Designing a minibinder against a Methanosarcina DUF2795 protein

The target is a DUF2795 domain-containing protein from Methanosarcina.

Target sequence: MQASSAAEVQSSMQEAVQAFREIRYPVTKNQLIEKAKSMNARSEVIQAIEGIPDREYNNAADVLKQFEGIQRAIEALRELKYPSTKSQLIEHAKKHDARSEVIRALEKFPDREYNNTADVLMEFRGKFQSQ

Starting binder sequence: SRLKELKKQYKQYEKIFKKLVKKAEEIEKELEEDPDNEELQEELEETAFKGIVAFDNIYSRIIQIDAVEEALQ

Predicted starting complex, target first:
């Protein structure tokens, strides 16, 4: 389904903010997932939360830092041409001044060809560590 | 074209996400000096969840871009 008007995006942000306002920290990853499901969050939100490390989170900013790591990886792999090997991902990320946490996550990737950006992002799930 | 519009939306959400991350970092620094400030705590929480939503929209556009590009090969 194609859906991406500005109004739909604004409504999605308001729903997410309302859904998470009642969270009492600290929380575990599973408690975040359960809360998101109970509030009927979109599957993409639940999927993103499933990708964070399995530990306690002390506030919403602590959770946000996990997504920042993934976004920095996206930025570091901008303009990469696919397919690419693990070594080519790492070389490209280093050339574009990726942070060390992105490089360390890439080093944990299986040694295979990656066919598009989504393929790479799926591998980043659970590979970022809090500093 | 559809691909061009998706890439434009991706860029827009990337900018929104980066601004929200920076704002969250600034609020965290303010809370170090005033940790019991309930207004700052609420503002941080709202900023962070807006950031998570912005990230969700980035991810969605990547999925759609990959699908369109694959169909064009």
């Amino acid at each position: 389904m194609q859906a991406s008007s500005a109004a739909e995006v604004q409504s999605s942000m308001q729903e997410a903010v309302q859904a998470f306002r009642e969270i009492r920290y600290p929380v575990t990853k599973n408690q975040l997932i359960e809360k998101a499901k109970s509030m009927n969050a979109r599957s993409e939100v639940i999927q993103a939360i499933e990708g964070i490390p399995d530990r306690e989170y002390n506030n919403a900013a602590d959770v946000l830092k996990q997504f920042e790591g993934i976004q920095r990886a996206i930025e570091a792999l901008r303009e990469l041409k696919y397919p690419s090997t693990k070594s080519q991902l790492i070389e490209h990320a280093k050339k574009h001044d990726a942070r060390s946490e992105v490089i360390r996550a890439l080093e944990k990737f299986p040694d295979r060809e990656y066919n598009n950006t989504a393929d790479v992002l799926m591998e980043f799930r659970g590979k970022f560590q809090s500093q | 074209s559809r691909l061009k519009e998706l890439k434009k939306q991706y860029k827009q959400y990337e900018k929104i996400f980066k601004k929200l991350v920076k704002k969250a970092e600034e609020i965290e620094k303010e809370l170090e000096e005033d940790p019991d400030n309930e207004e700052l705590q609420e503002e941080l929480e709202e900023t962070a969840f807006k950031g998570i939503v912005a990230f969700d929209n980035i991810y969605s556009r990547i999925i759609q871009i990959d699908a369109v590009e694959e169909a064009l090969q």

Every structure and binding outcome here is a computed prediction, and nothing has been measured.

Round 1 applies E28W/V53I to the starting design, our first incumbent, and predicted binding is weaker. In the incumbent, Glu28 on the binder's first helix rests against target Ala61 and forms a salt bridge with target Lys65, while Val53 on the second helix packs against target Met13. Both replacements are bulkier and may crowd the interface, but the variant cannot be placed reliably on the target, and we cannot separate their effects.

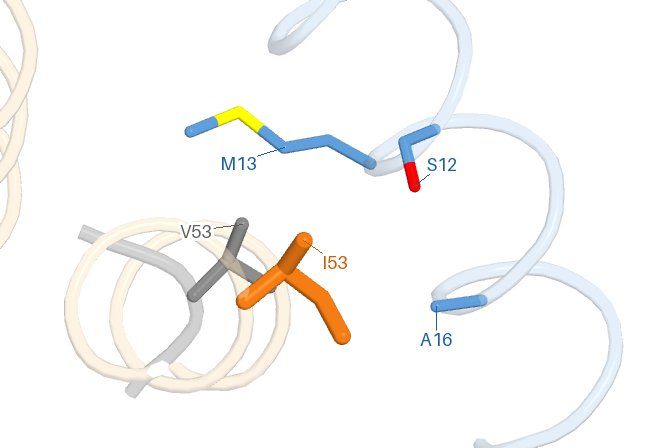
V53I is shown near target Ser12, Met13 and Ala16, with the old side chain gray, the new one orange and the target's residues blue. Here and below, any dashes link polar atoms that lie close in one sampled model; the text follows the consensus of the predictions, so the two can differ.

Round 2 tries K11E/A48L/G51N, which is predicted to bind more weakly. Binder Lys11 has no lasting contact with the target, but Ala48 sits against target Ala60 and Leu64, and Gly51 grazes Leu64. Small residues let a helix approach closely, so enlarging these two may hold it away. With three edits and an uncertain binding position, that remains an inference.

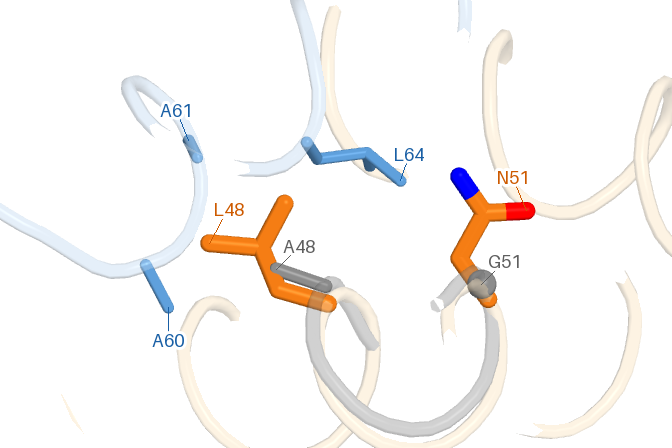
A48L and G51N are shown near target Ala60, Ala61 and Leu64, with the variant laid onto the earlier design's pose.

In round 3, I63L leaves predicted binding about the same. Either isomer at this second-helix position only brushes target Ala118, so the shape of the side chain seems to matter little. Elsewhere, binder Val21 loses its packing against target Leu64 at no evident cost. The incumbent stays.

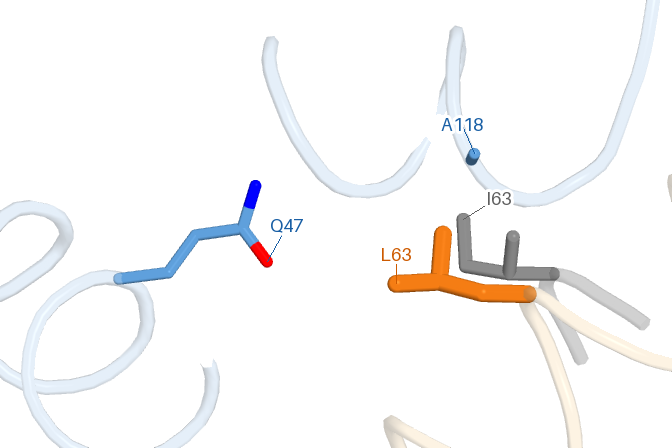
I63L is shown beside target Gln47 and Ala118.

Round 4 combines Y10F/A24Q/Y59K and is predicted to bind more weakly. In the incumbent, Tyr10 leans on target Ile74, Ala24 lightly touches target Leu64, and Tyr59 packs against target Leu121. The edits remove a hydroxyl, enlarge a small residue and put a charge where a ring meets a hydrophobic surface. Any could be costly, and no dependable model of the complex emerges to help us choose.

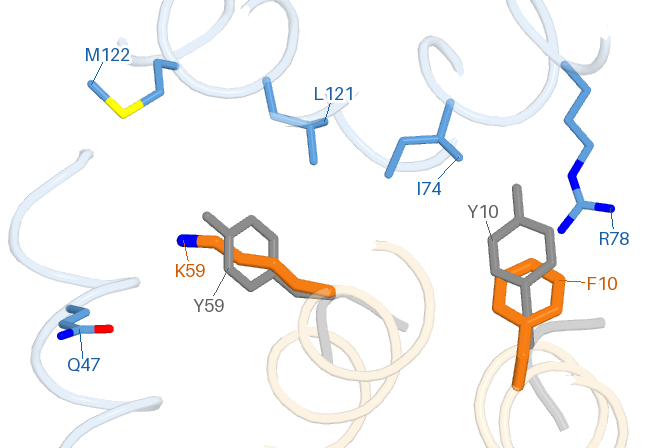
Y59K and Y10F are shown with target Gln47, Ile74, Arg78, Leu121 and Met122.

Round 5 reverses a charge on the first helix with E14K, and predicted binding is stronger. Binder Glu14 has a hydrogen bond to target Gln71 and a salt bridge with target Arg78. Lys14 instead lies against target Glu75 and pairs with its charge, replacing binder Lys18 in that role. Binder Tyr10 gains hydrogen bonds to Glu75 and Arg78, and binder Lys50 picks up packing on target Val17. The benefit probably comes from this wider rearrangement, which shows that an existing salt bridge need not be the best use of a position. This variant becomes the incumbent.

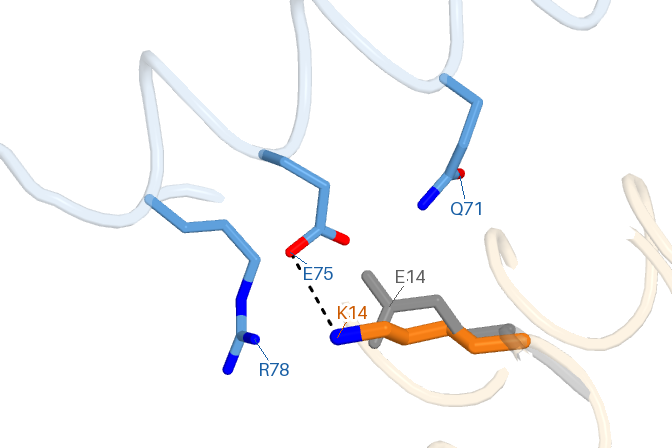
E14K is shown with target Gln71, Glu75 and Arg78.

With F49M in round 6, predicted binding is weaker. The incumbent's Phe49, on the second helix, contacts target Ala16, Phe20 and Ile23, whereas the more flexible methionine meets Val17, Phe20 and Ala60. Binder Tyr10 loses its hydrogen bond to target Glu75 and its packing on Arg78, although Lys18 regains its salt bridge. Binder Phe17 trades target Phe67 for Leu64. Methionine still finds hydrophobic partners, so the cost may lie in these distant shifts.

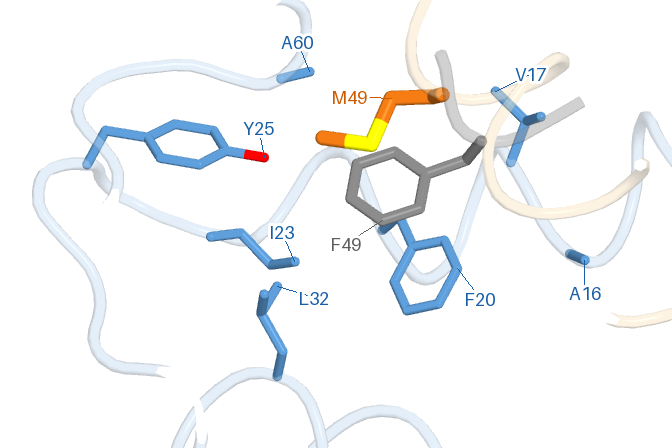
F49M is shown among target Ala16, Val17, Phe20, Ile23, Tyr25, Leu32 and Ala60.

Round 7 introduces I52E, and the variant is predicted to bind much more weakly. Binder Ile52, midway along the second helix, packs against target Phe67. With glutamate there, the binder has no convincing placement on the target. The likely reason is that a carboxylate must shed water to enter a hydrophobic site, and an aromatic ring offers little in return.

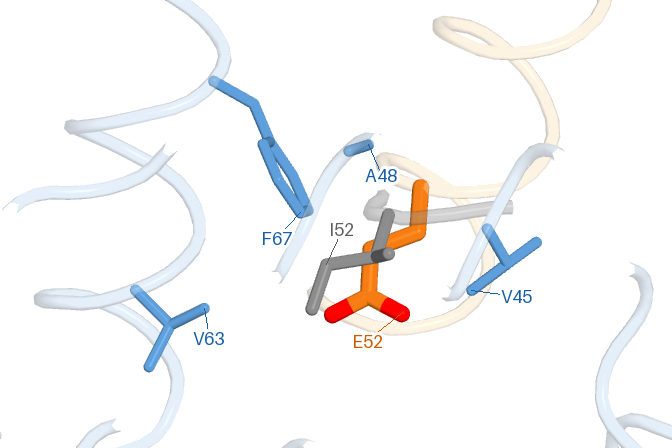
I52E is shown with target Val45, Ala48, Val63 and Phe67.

A54I, in round 8, is predicted to bind more tightly. Binder Ala54 hardly reaches target Met13, while the longer isoleucine packs against it. Binder Phe17 also recovers contact with target Leu64. A small residue that falls just short of a hydrophobic neighbour can mark room to grow, and filling that room plausibly explains the gain. The new incumbent carries E14K/A54I.

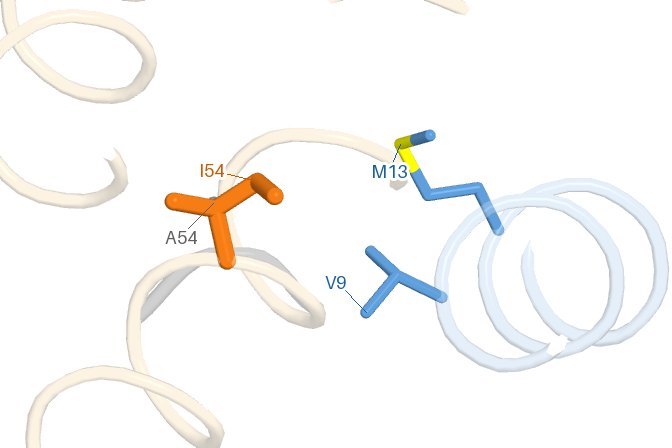
A54I is shown beside target Val9 and Met13.

Round 9 repeats F49M on this incumbent, and predicted binding is much weaker. Methionine keeps the phenylalanine's contacts with target Ala16 and Phe20 and exchanges Ile23 for Val17. Binder Arg61 gains a hydrogen bond to the backbone of target Ser4, while binder Ile58 comes away from target Gln71. These modest changes do not explain so large a drop, but methionine has now fared poorly in two backgrounds.

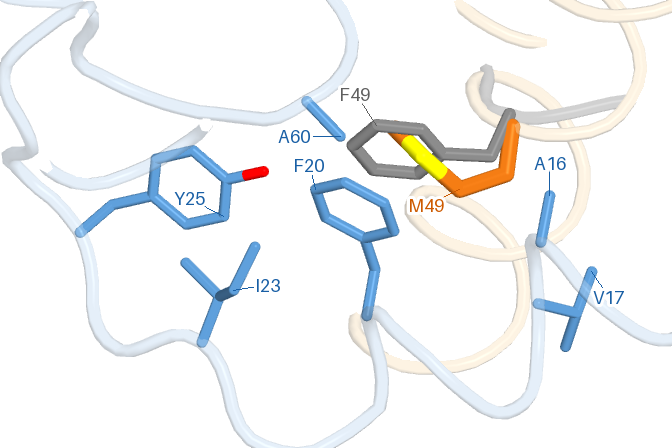
F49M is shown with target Ala16, Val17, Phe20, Ile23, Tyr25 and Ala60.

Round 10 pairs Y10D/I58T and is predicted to bind far more weakly. Binder Tyr10 packs on target Arg78 and hydrogen bonds to both it and Glu75. Aspartate forms a salt bridge with Arg78 but brings its negative charge close to Glu75, so a neutral hydroxyl may suit this mixed pair better. Binder Thr58, meanwhile, only skims the target Gln71 that isoleucine packs against. Binder Asp56 also loses its salt bridge with target Arg125, and Tyr59 its hydrogen bond to the backbone of target Leu121. Neither edit can be assigned the loss alone.

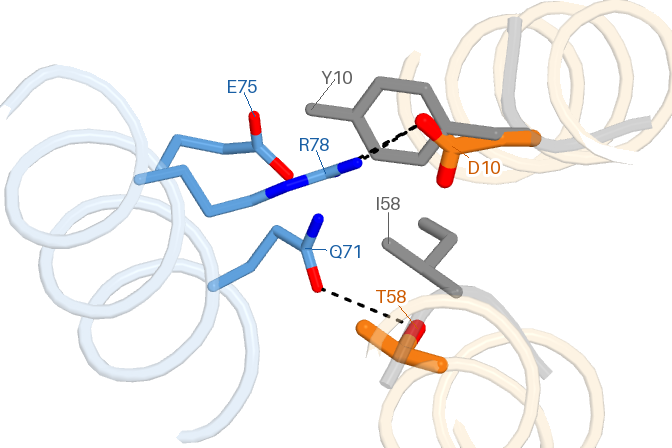
Y10D and I58T are shown with target Gln71, Glu75 and Arg78.

Predicted binding is much weaker with V53S in round 11. Binder Val53 packs against target Ser12 and Met13. Serine still touches Met13 and forms a hydrogen bond to Ser12, but it offers less nonpolar surface. Binder Asp56 switches from target Arg125 to Arg42, and Phe49 shifts from target Ala16 to Ala60. The new hydrogen bond apparently cannot replace the fit of valine's methyl groups.

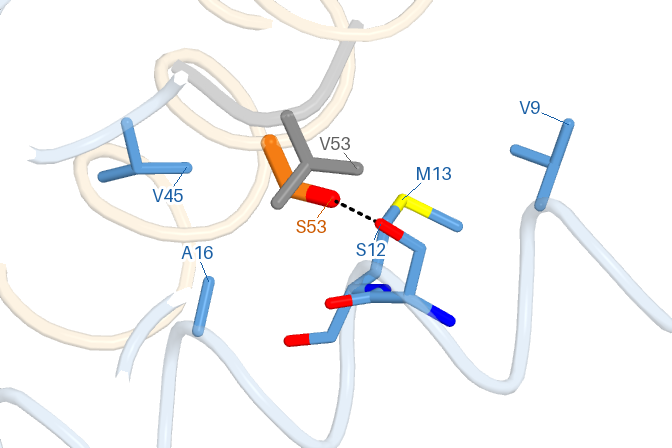
V53S is shown among target Val9, Ser12, Met13, Ala16 and Val45.

Round 12 makes I62E, which is predicted to bind much more weakly. Binder Ile62, late in the second helix, sits against target Arg78, Thr117 and Leu121. Glutamate keeps these neighbours and adds a salt bridge with Arg78, but binder Tyr10 loses its hydrogen bond to target Glu75, and Ile58 its contact with target Gln71. Partly burying a charge beside leucine probably costs more than the ion pair returns.

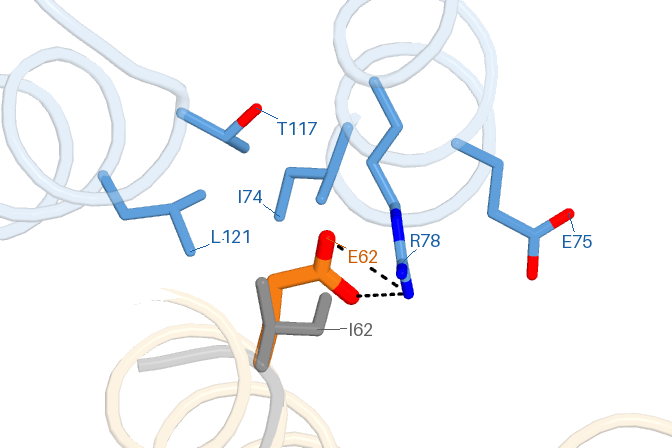
I62E is shown with target Ile74, Glu75, Arg78, Thr117 and Leu121.

In round 13, E28D/D66E is predicted to bind more tightly. Binder Asp28 keeps the hydrogen bond to target Asn59 and the packing on Ala61 that glutamate has in the incumbent, but gives up the salt bridge with Lys65. Binder Glu66 preserves aspartate's hydrogen bonds to the backbone of target Thr117 and Ala118, adds one to the Thr117 side chain, and shifts its packing from Asn116 to Thr117. Binder Arg61 also bonds to the backbone of target Ser4. Glutamate's longer reach may help, though neither edit is tested alone. Both pass into the incumbent.

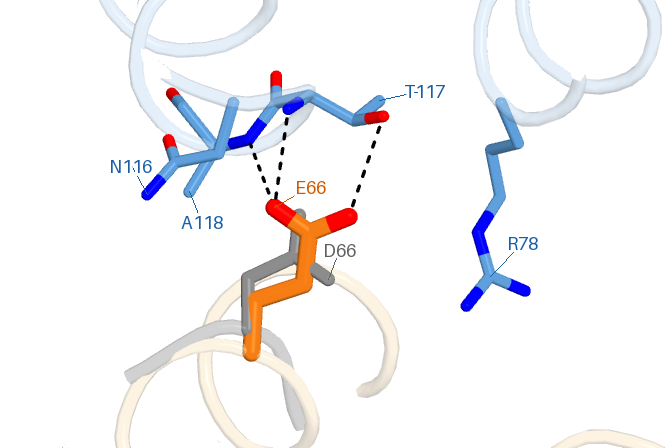
D66E is shown with target Arg78, Asn116, Thr117 and Ala118.

Round 14 tests K4E, and predicted binding is essentially unchanged. Position 4 lies near the start of the binder's first helix, where neither lysine nor glutamate makes steady contact with the target. That probably explains why a charge reversal passes unnoticed. We keep the incumbent.

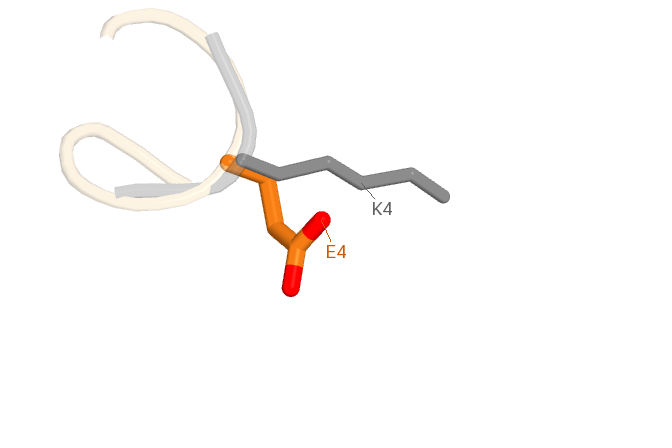
K4E is shown with no target residue close enough to be drawn.

For E25D/I52T in round 15, predicted binding is far weaker. In the incumbent, Glu25 on the first helix sits near the like charge of target Glu68, and Ile52 packs on target Phe67. The variant's position on the target is too uncertain to show new contacts. Threonine is branched like isoleucine but smaller and polar, so round 7 makes it the likelier culprit, without proving the point.

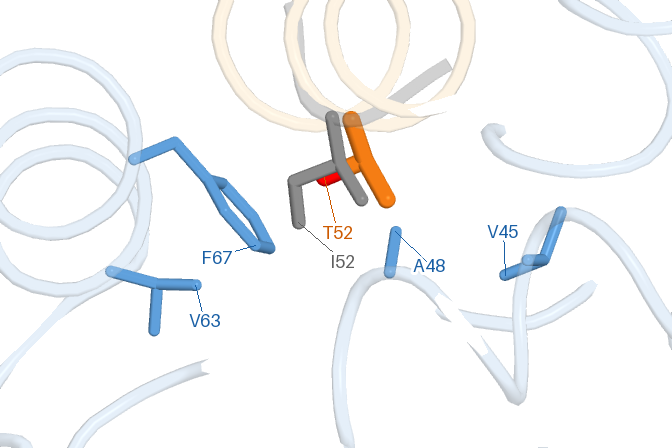
I52T is shown with target Val45, Ala48, Val63 and Phe67.

Round 16 brings N57H, which is predicted to bind more weakly. Binder Asn57, on the second helix, lightly touches target Ser4 and Val9. Histidine packs against Val9, while binder Ile58 next door loses its packing on target Gln71. The ring may nudge the helix out of place, though the contacts leave the cause unclear.

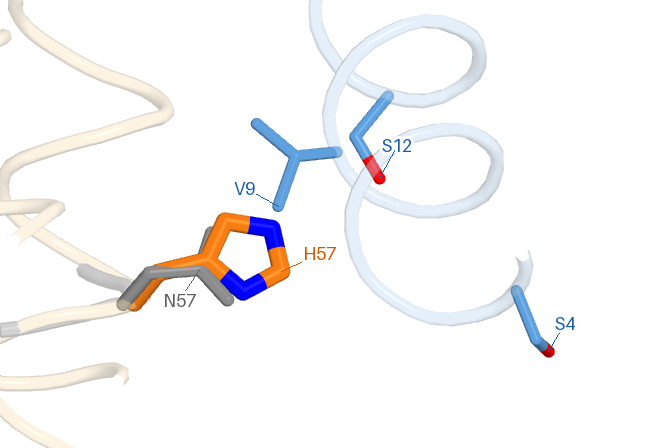
N57H is shown near target Ser4, Val9 and Ser12.

Round 17 combines E25D/E45N/F49A, and predicted binding is stronger. Binder Asp25 forms a salt bridge with target Lys65, replacing glutamate's unfavorable approach to Glu68. Where binder Glu45 only grazes the target, Asn45 packs on Arg21 and hydrogen bonds to the backbone of Phe20, Arg21 and Ile23. Binder Ala49 still contacts target Ala16 and Phe20, with Val17 in place of Ile23. Elsewhere, binder Leu44 gains target Ala60, Ala48 loses target Leu64, and Glu42 packs on target Arg21 while nearing the like-charged Glu22.

Removing the ring may let the helix settle closer, so that asparagine's amide can reach the backbone, but no variant isolates these edits. The result does show that position 49 need not be aromatic in this setting, and it strengthens the suspicion of I52T in round 15. All three edits are kept.

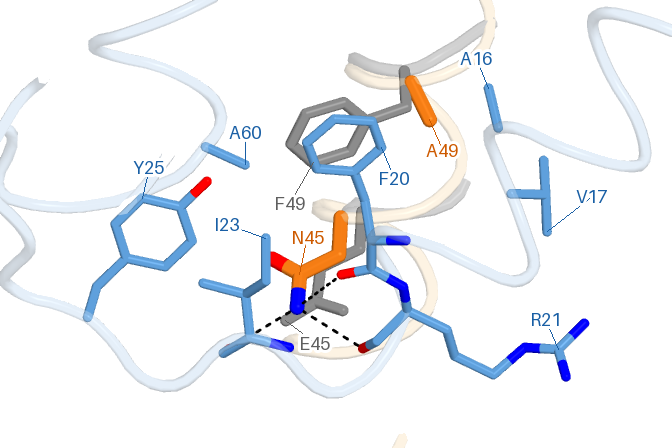
E45N and F49A are shown with target Ala16, Val17, Phe20, Arg21, Ile23, Tyr25 and Ala60.

The best design overall carries E14K/E25D/E28D/E45N/F49A/A54I/D66E. It is predicted to bind much more tightly than the starting design, and its interface is modelled with confidence.

Final binder sequence: SRLKELKKQYKQYKKIFKKLVKKADEIDKELEEDPDNEELQEELNETAAKGIVIFDNIYSRIIQIEAVEEALQ

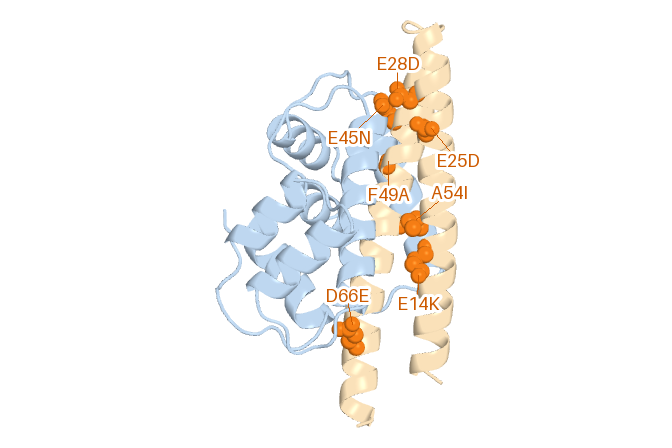
The whole final complex is shown with the target pale blue, the binder pale orange and the side chains that differ from the start as orange spheres.

For this target, the predictions favor a hydrophobic centre. Binder Ile52 belongs against target Phe67, Val53 and Ile54 against Met13, and Ile62 against Leu121. Binder Phe17 and Phe55 also pack around target Phe67 and Gln71, although neither is varied. Small residues at binder positions 48, 49 and 51 suit the best design, on evidence from combined edits.

Around that centre, the predictions favor polar groups of suitable length and charge: binder Lys14 at target Glu75, Tyr10 bridging Glu75 and Arg78, Asp25 at Lys65, and Asp28 at Asn59. Binder Asn45 bonds to the target backbone around Arg21, and Glu66 to the backbone at Thr117 and Ala118, also pairing with Arg78 in the best design. Of these choices, only Lys14 is tested alone.

The predictions argue against glutamate at binder positions 52 and 62, serine at 53, methionine at 49 and histidine at 57. Above all, they discourage trading a well-packed hydrophobic side chain for a polar one, even when the trade offers a new hydrogen bond or salt bridge.